Mutating a minibinder against an SMI1/KNR4 family protein

The target is an SMI1/KNR4 family protein from Eubacteriales, possibly a single domain of it. Its site is made mostly of loops and strands, with a short stretch of helix, and mixes charged side chains with hydrophobic ones.

Target sequence: MENITLDRLMQAGWTNERNVNIDSIEKIFKEKSIDMPQKIRAFLKQYGMLEIKFKRKMQAIDIDEVIEFNPIKAIGNNLDSEYFRGIFDEYDIDDVVYPIGIANRGNLLMLMTESGTFYRYTDGLLCKDGENIEEMLDCVVGECREPIYFE

Starting binder, 68 residues: MSKAERAVDRLRRAVKRDDKISEDDRAYLLEQLDEIERAIKNGTISMTDIFKAIEELIYYFAAVDALN

Here is the predicted structure of the unmutated complex.
Amino acid sequence: MENITLDRLMQAGWTNERNVNIDSIEKIFKEKSIDMPQKIRAFLKQYGMLEIKFKRKMQAIDIDEVIEFNPIKAIGNNLDSEYFRGIFDEYDIDDVVYPIGIANRGNLLMLMTESGTFYRYTDGLLCKDGENIEEMLDCVVGECREPIYFE
Amino acid sequence: MSKAERAVDRLRRAVKRDDKISEDDRAYLLEQLDEIERAIKNGTISMTDIFKAIEELIYYFAAVDALN
Repeated sequence: MENITLDRLMQAGWTNERNVNIDSIEKIFKEKSIDMPQKIRAFLKQYGMLEIKFKRKMQAIDIDEVIEFNPIKAIGNNLDSEYFRGIFDEYDIDDVVYPIGIANRGNLLMLMTESGTFYRYTDGLLCKDGENIEEMLDCVVGECREPIYFE
Repeated sequence: MSKAERAVDRLRRAVKRDDKISEDDRAYLLEQLDEIERAIKNGTISMTDIFKAIEELIYYFAAVDALN
């Protein structure tokens, strides 16, 4: 993990020993019929409910980026298991994603597979942020790793 | 209509409906969306650059909406 990524995480209150209660998240997943595989549960216990603010490396406007590992906001009022199961329908990806948060001030969904691959999604547009937590954090938080954009 | 065109169209509709942003910001966002749509239709922009462009406009829109 790059130093800038770690600095931004720690400024938001993250530590290597972080372990938060996720009962409210588990309740919402259950209410929306969204399964919570073990890797998603483990991720949310360490990163859940963080709000990470920073000045973007490349910006059209001088306002901080906000990354939120908040799946409750990602789900909102209207999304459910059927929505997340359908995200890969227009892509040649044989997998299922689960909500872990929002990026770009709430307009990009942040998603994770059971095996620990990370994606961002908006209105049919998809990119892969990493194959593990450190790659995703360096991409989304550190801005020092490029995502892979899907056609 | 392509995935990219659908995403542009949805964002255009959201920008047009918004009652919190200034008319200058609305005009800017709509012009930028029109430029992206033209590039998509002309085949002069990659999916990578489309995603990046839409991402920047979504960020701008959400930011100026939150300031009002």

Every structure and binding outcome here is a computed prediction, not a measurement. Each mutant is made from the best design so far, called the baseline, and compared with it. Mutations carry forward only when a mutant becomes the new baseline.

Problem 1. Binder Y59, in helix 3, lies against target R56, I61, I63, D64 and E65 and hydrogen-bonds to the I63 backbone. Does Y59->E improve affinity?

Solution. No, predicted affinity drops sharply. No reliable bound arrangement emerges. Glutamate removes the ring and would bring negative charge near target D64 and E65, so repulsion is a plausible cause.

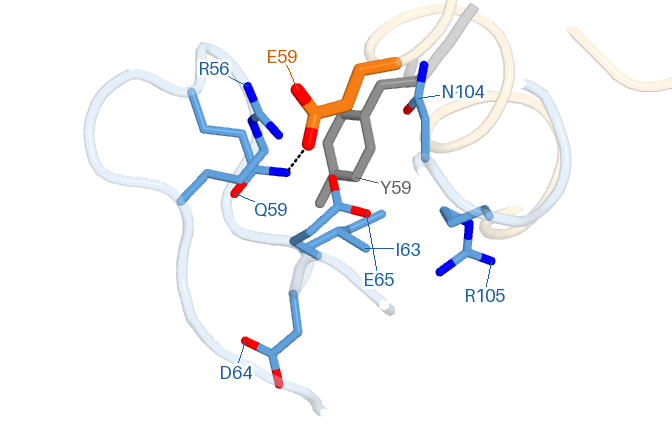
Y59->E near target R56, D64 and E65, with the old side chain gray, the new one orange and target residues blue. The close-ups each come from a single predicted structure, whose polar contacts are dashed; some don't hold up in repeat predictions, and the text doesn't count them.

Problem 2. In helix 3, binder K52 forms a salt bridge with target E146 and touches Y149, while binder E56 pairs with target R56. What happens to binding with K52->R and E56->D?

Solution. Binding is predicted to deteriorate. The binder cannot be placed with confidence. Both charges are preserved, so side-chain shape or reach may matter, at either position.

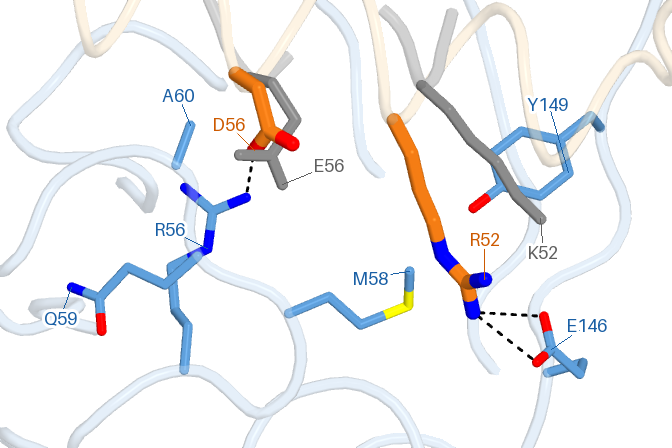
K52->R and E56->D with target R56, E146 and Y149.

Problem 3. Binder Y59 spans the target patch around R56, I63 and E65. Does Y59->K leave binding better or worse than the baseline?

Solution. Neither; predicted binding looks about equal. Lysine touches target M58 and N104 and forms a salt bridge with E65. That bridge may offset the missing ring and the like charge of target R56 nearby.

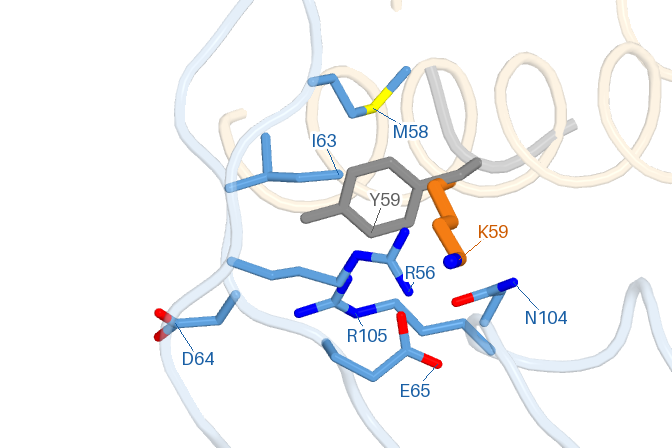
Y59->K among target R56, M58, E65 and N104.

Problem 4. Binder K52 pairs with target E146. Binder E55, also in helix 3, pairs with target R120, touches L108 and makes a backbone hydrogen bond to N104. Would K52->R with E55->G tighten or loosen the grip?

Solution. Loosen it greatly, by prediction. No dependable complex appears. Glycine removes an acidic group and tends to destabilize helices, though its effect cannot be separated from the arginine's.

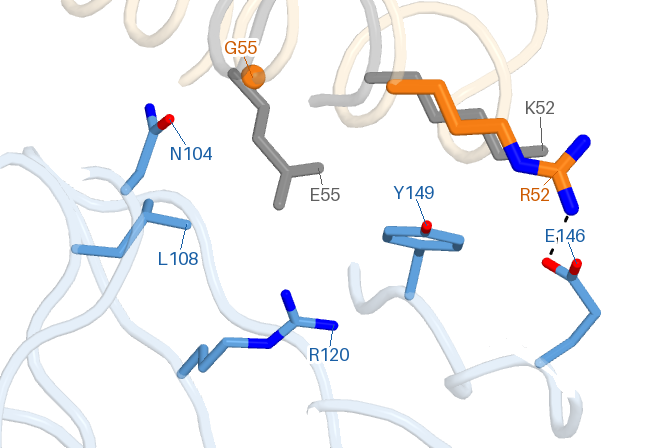
K52->R and E55->G with target N104, R120 and E146.

Problem 5. In helix 1, binder K3 rests on target E90 and Y91, and binder R10 forms a salt bridge with target D123. Do K3->I and R10->K improve affinity?

Solution. No, computed affinity is steady. Isoleucine touches target E90 and G124, and lysine keeps the bridge to D123. The substitutes seem to do much the same jobs as the originals.

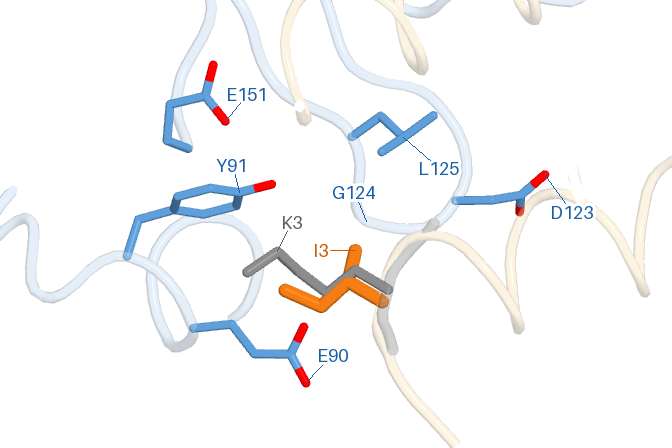
K3->I beside target E90, Y91 and G124.

Problem 6. Binder R6, in helix 1, forms a salt bridge with target E90. What happens when the binder carries R6->K?

Solution. Modelled binding deteriorates. Lysine keeps the bridge, so local contacts do not explain the result. Farther off, helix 3 loses contacts with target I61, N104 and L108, perhaps because the binder shifts.

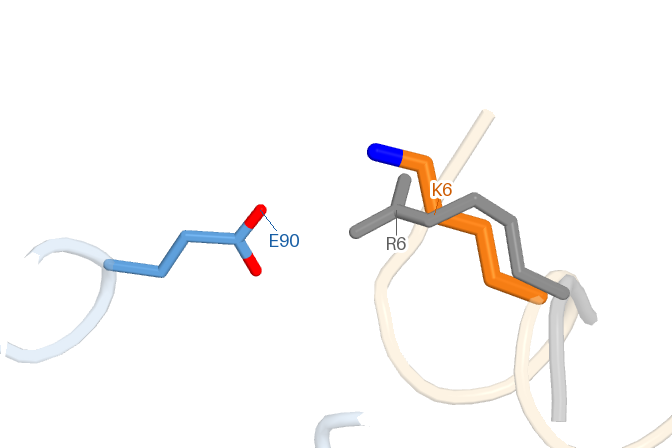
R6->K beside target E90.

Problem 7. Binder K52 both pairs with target E146 and leans on Y149. Tell me whether K52->I leaves binding better or worse.

Solution. Worse, in the prediction. Isoleucine still touches target Y149 but cannot form the salt bridge, which suggests that hydrophobic contact alone is not enough here.

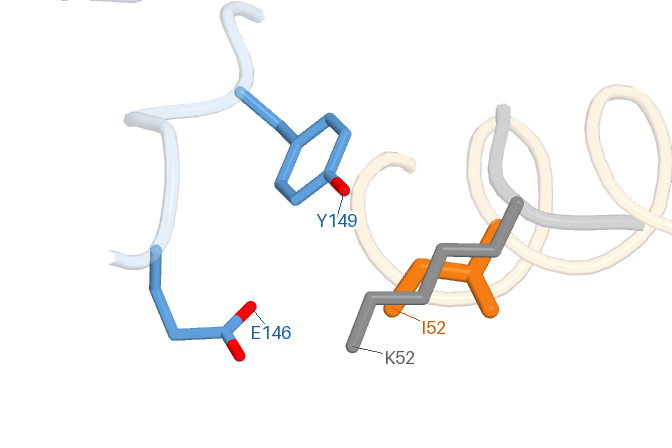
K52->I with target E146 and Y149.

Problem 8. Binder E55 reaches target R120 and L108, and its backbone bonds to N104. Would E55->D tighten or loosen the grip?

Solution. Tighten it, by prediction, and this mutant becomes the baseline. Aspartate pairs with target R56 instead of R120 and adds a side-chain hydrogen bond to N104 while keeping the backbone one. The shorter acid apparently places the same charge among better partners. Helix 1 also gains polar contacts with target T122, D123 and E151.

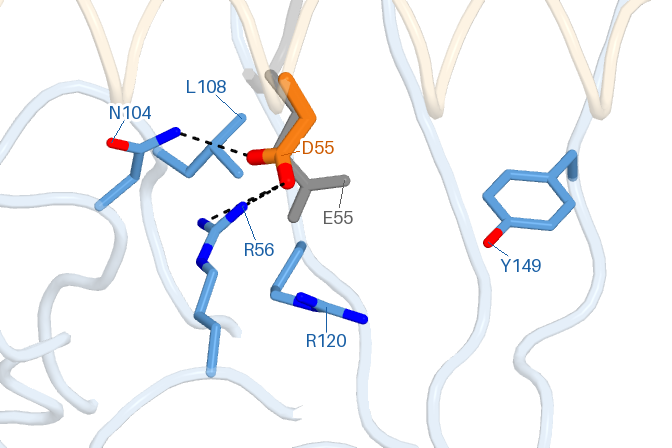
E55->D among target R56, N104 and R120.

Problem 9. Binder K3 now touches target E90, Y91 and G124 and hydrogen-bonds to the E151 backbone. Could you tell me whether K3->H improves affinity?

Solution. Yes, predicted affinity improves greatly, and H3 joins D55 in the baseline. Histidine keeps those contacts, hydrogen-bonds to target E90 and settles against E151. A compact polar ring probably suits this acidic spot because it can pack and donate hydrogen bonds at once.

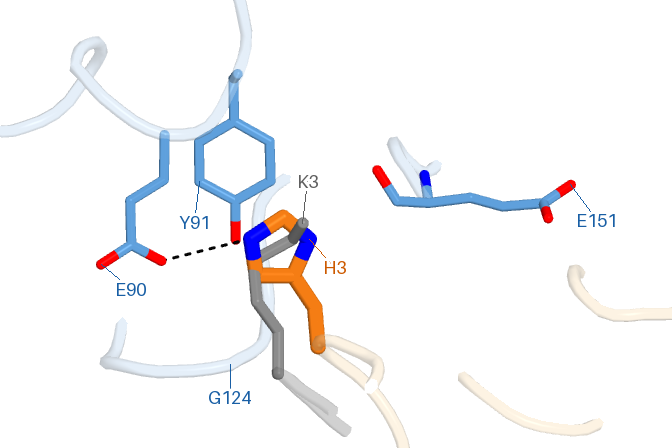
K3->H among target E90, Y91, G124 and E151.

Problem 10. Binder H3 bonds to target E90 and E151. Binder F51, in helix 3, sits against target L125, Y149, F150 and E151. What happens with H3->L and F51->Y?

Solution. Predicted binding deteriorates severely. Leucine touches only target Y91 and G124, and tyrosine only Y149 and E151. Lost hydrogen bonds and reduced hydrophobic packing may both contribute.

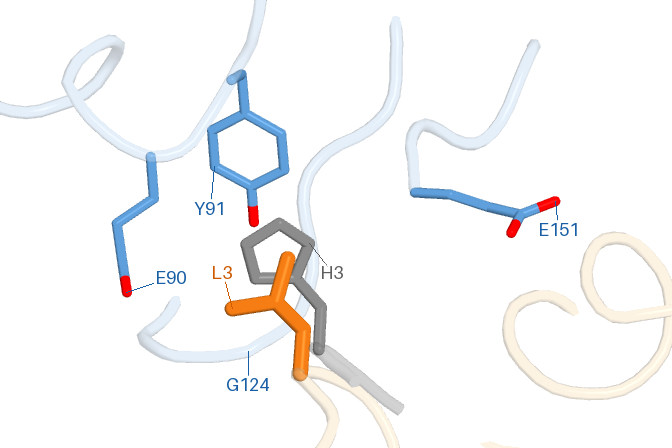
H3->L with target E90, Y91, G124 and E151.

Problem 11. Binder M47, early in helix 3, lies against target E151. Does M47->N leave binding better or worse?

Solution. Worse, as modelled. Asparagine adds a hydrogen bond to target E151, but binder T48 leaves target Y149 and binder D55 loses its bridge to target R56. The new bond apparently does not repay those losses.

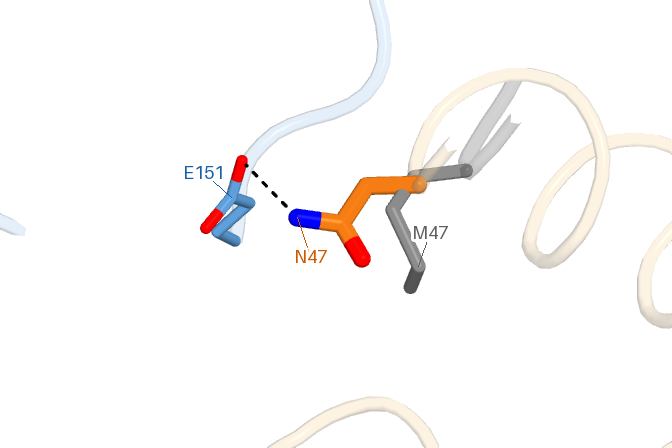
M47->N beside target E151.

Problem 12. Binder A14, in helix 1, has no lasting target contact, while binder F51 meets target L125 and Y149 through E151. Would A14->L with F51->Y tighten or loosen the grip?

Solution. The computed grip loosens. Leucine also stays off the target, tyrosine loses target L125, and binder H3 loses its bond to the target E151 backbone. The added hydroxyl may fit poorly, but an indirect effect of leucine remains possible.

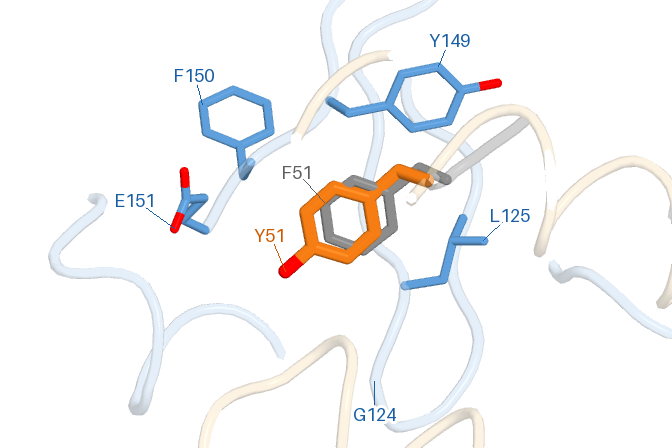
F51->Y with target L125, Y149, F150 and E151.

Problem 13. In helix 3, the backbone of binder F61 bonds to target N107, and binder A62 grazes target R105. Do F61->H and A62->K improve affinity?

Solution. No, expected affinity drops sharply. Histidine makes no persistent target contact, lysine rests on target N107, and binder I58 loses its backbone bond to that residue. Together the mutations may disturb the helix's close approach to N107.

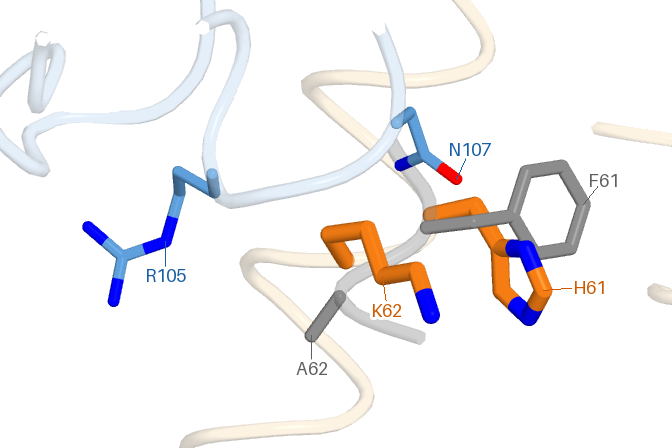
F61->H and A62->K near target R105 and N107.

Problem 14. Binder F51 contacts target L125 and Y149 through E151, and binder D55 bonds to target R56 and N104. What happens with F51->I and D55->Y?

Solution. Binding is predicted to deteriorate greatly. Isoleucine loses target L125 and F150, while tyrosine trades aspartate's polar bonds for packing against L108, L125 and Y149. That trade looks costly, though neither mutation is tested alone.

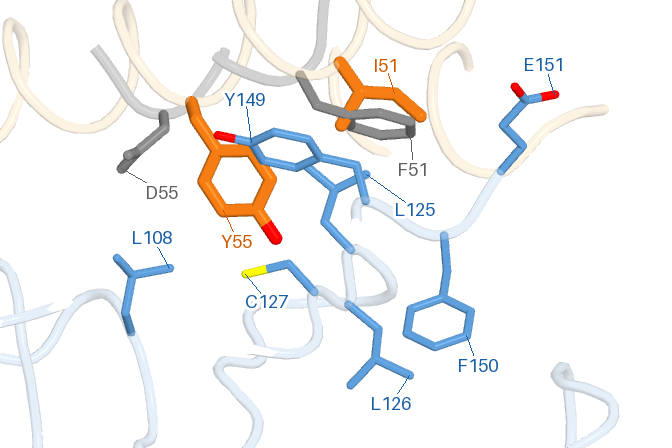
F51->I and D55->Y with target L108, L125, Y149 and F150.

Problem 15. Binder R10 bonds to target T122 and D123. Binder Y59 lies among target R56, I61, N104 and R105 and hydrogen-bonds to the backbone of I63, D64 and E65. Do R10->H and Y59->F leave binding better or worse?

Solution. Better, by prediction, and both enter the baseline. Histidine has no stable target contact. Phenylalanine gives up the hydroxyl's bonds but nestles among target R56, Q59, I63, D64, E65, N104 and R105, while binder E56 regains its bridge to target R56. The ring may matter more than the hydroxyl, but neither mutation can take sole credit.

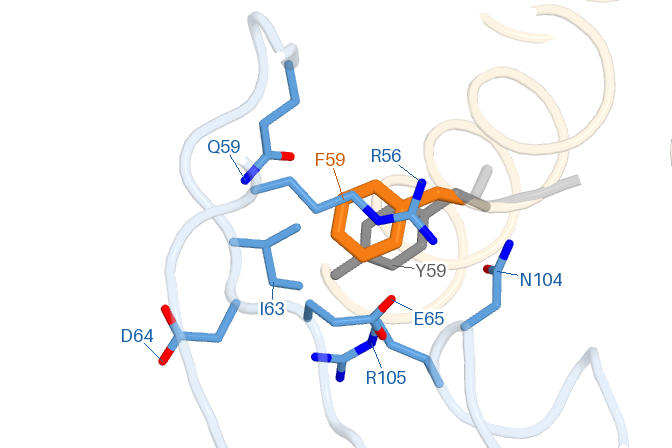
Y59->F among target R56, Q59, I63, E65 and N104.

Problem 16. Binder A63, late in helix 3, touches target I61 and I63. Would A63->R tighten or loosen the grip?

Solution. Loosen it, as modelled. Arginine leaves the isoleucines, touches target G106 and makes a backbone-to-backbone hydrogen bond with R105. A long, charged side chain probably suits the hydrophobic loop less well than alanine.

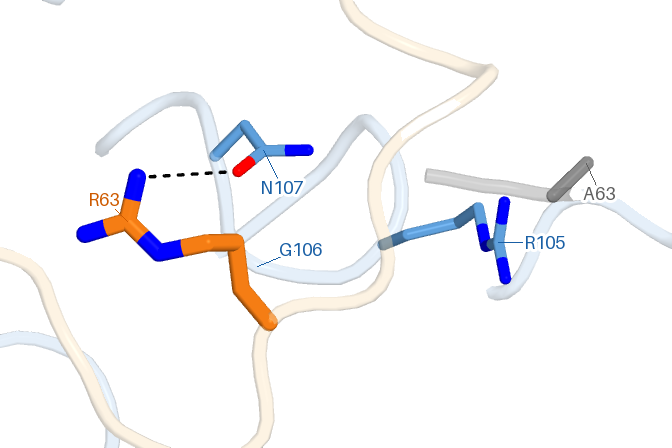
A63->R near target R105, G106 and N107, with the old binder laid onto the new pose.

Problem 17. Binder F59 sits between the target's R56 to E65 stretch and its N104 and R105. Does F59->M improve affinity?

Solution. No, predicted affinity falls steeply. Methionine still touches target R56, E65, N104 and R105 but loses Q59, I63, D64 and the backbone bond to N104. A flexible, uncharged chain seems to offer neither the ring's broad face nor lysine's compensating salt bridge.

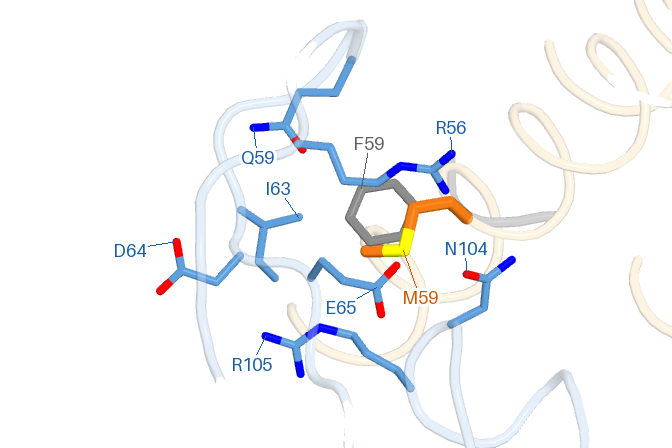
F59->M among target R56, Q59, I63, D64 and N104.

Problem 18. Binder V64, in helix 3, only brushes target I61. What happens when the binder carries V64->F?

Solution. Computed binding deteriorates badly. Phenylalanine finds no lasting target partner, binder L67 loses target I61, and binder E56 stops packing against target R56. The bulk may shift the helix, but the contacts hardly explain so large a drop.

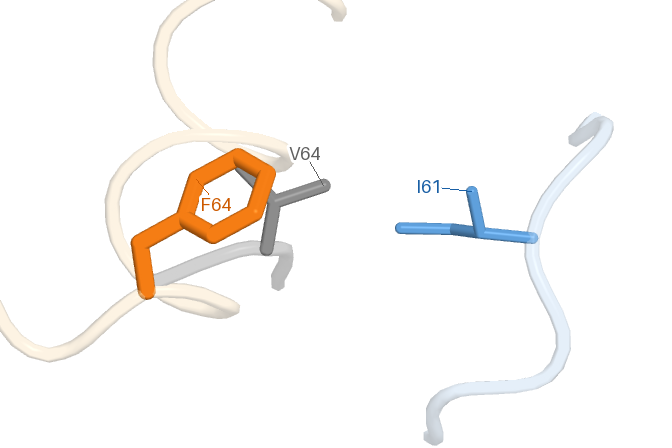
V64->F near target I61.

Problem 19. Binder L67, at the end of helix 3, covers target I61 and I63. Tell me whether L67->A leaves binding better or worse.

Solution. Worse, by prediction. Alanine scarcely reaches target I63, and binder F59 loses contact with it. Leucine's length probably helps hold the helix against this hydrophobic loop.

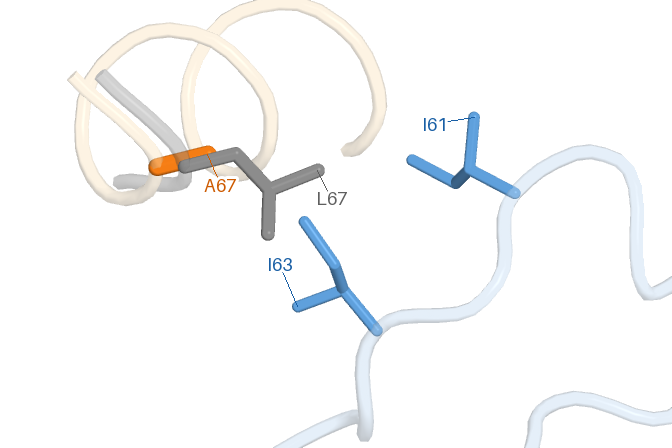
L67->A with target I61 and I63.

The best design overall is the mutant from Problem 15, carrying K3->H, R10->H, E55->D and Y59->F. It is predicted to bind far better than the start, and its interface is modelled with confidence.

Final sequence: MSHAERAVDHLRRAVKRDDKISEDDRAYLLEQLDEIERAIKNGTISMTDIFKAIDELIFYFAAVDALN

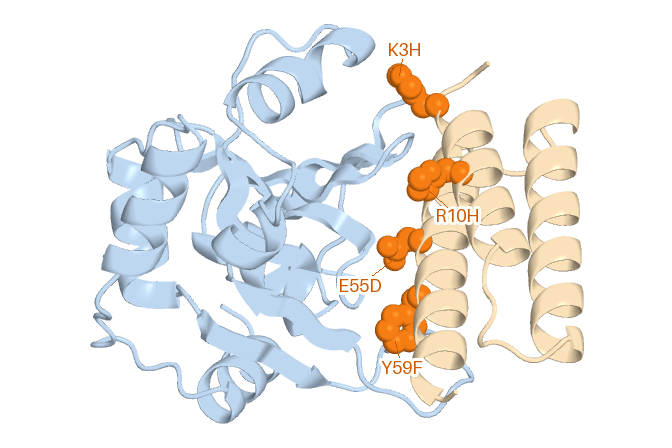
The final complex, with the target pale blue, the binder pale orange and side chains that differ from the start as orange spheres.

The predictions favor a binder whose helix 3 carries most of the interface. They prefer an aromatic ring at binder position 59, a short acid at 55 for target R56 and N104, and lysine at 52 for target E146. Nonpolar binder residues flank these: M47 and F51 near the target's C-terminus, and a small A63 and longer L67 against target I61 and I63. On helix 1, they favor histidine at 3 and arginine at 6, facing the acidic target residues E90, D123 and E151. Support for binder H10 and F51 is less direct, since those positions change only alongside others.

The predictions argue against glutamate or methionine at binder position 59, bulky replacements at 63 or 64, asparagine at 47 and trimming 67. Mutants lacking the charge at 52 or 55 also fare poorly. Keeping a charge is no guarantee, however: a shorter side chain helps predicted binding at 55 and hurts it at 6, so shape and reach need checking at each position.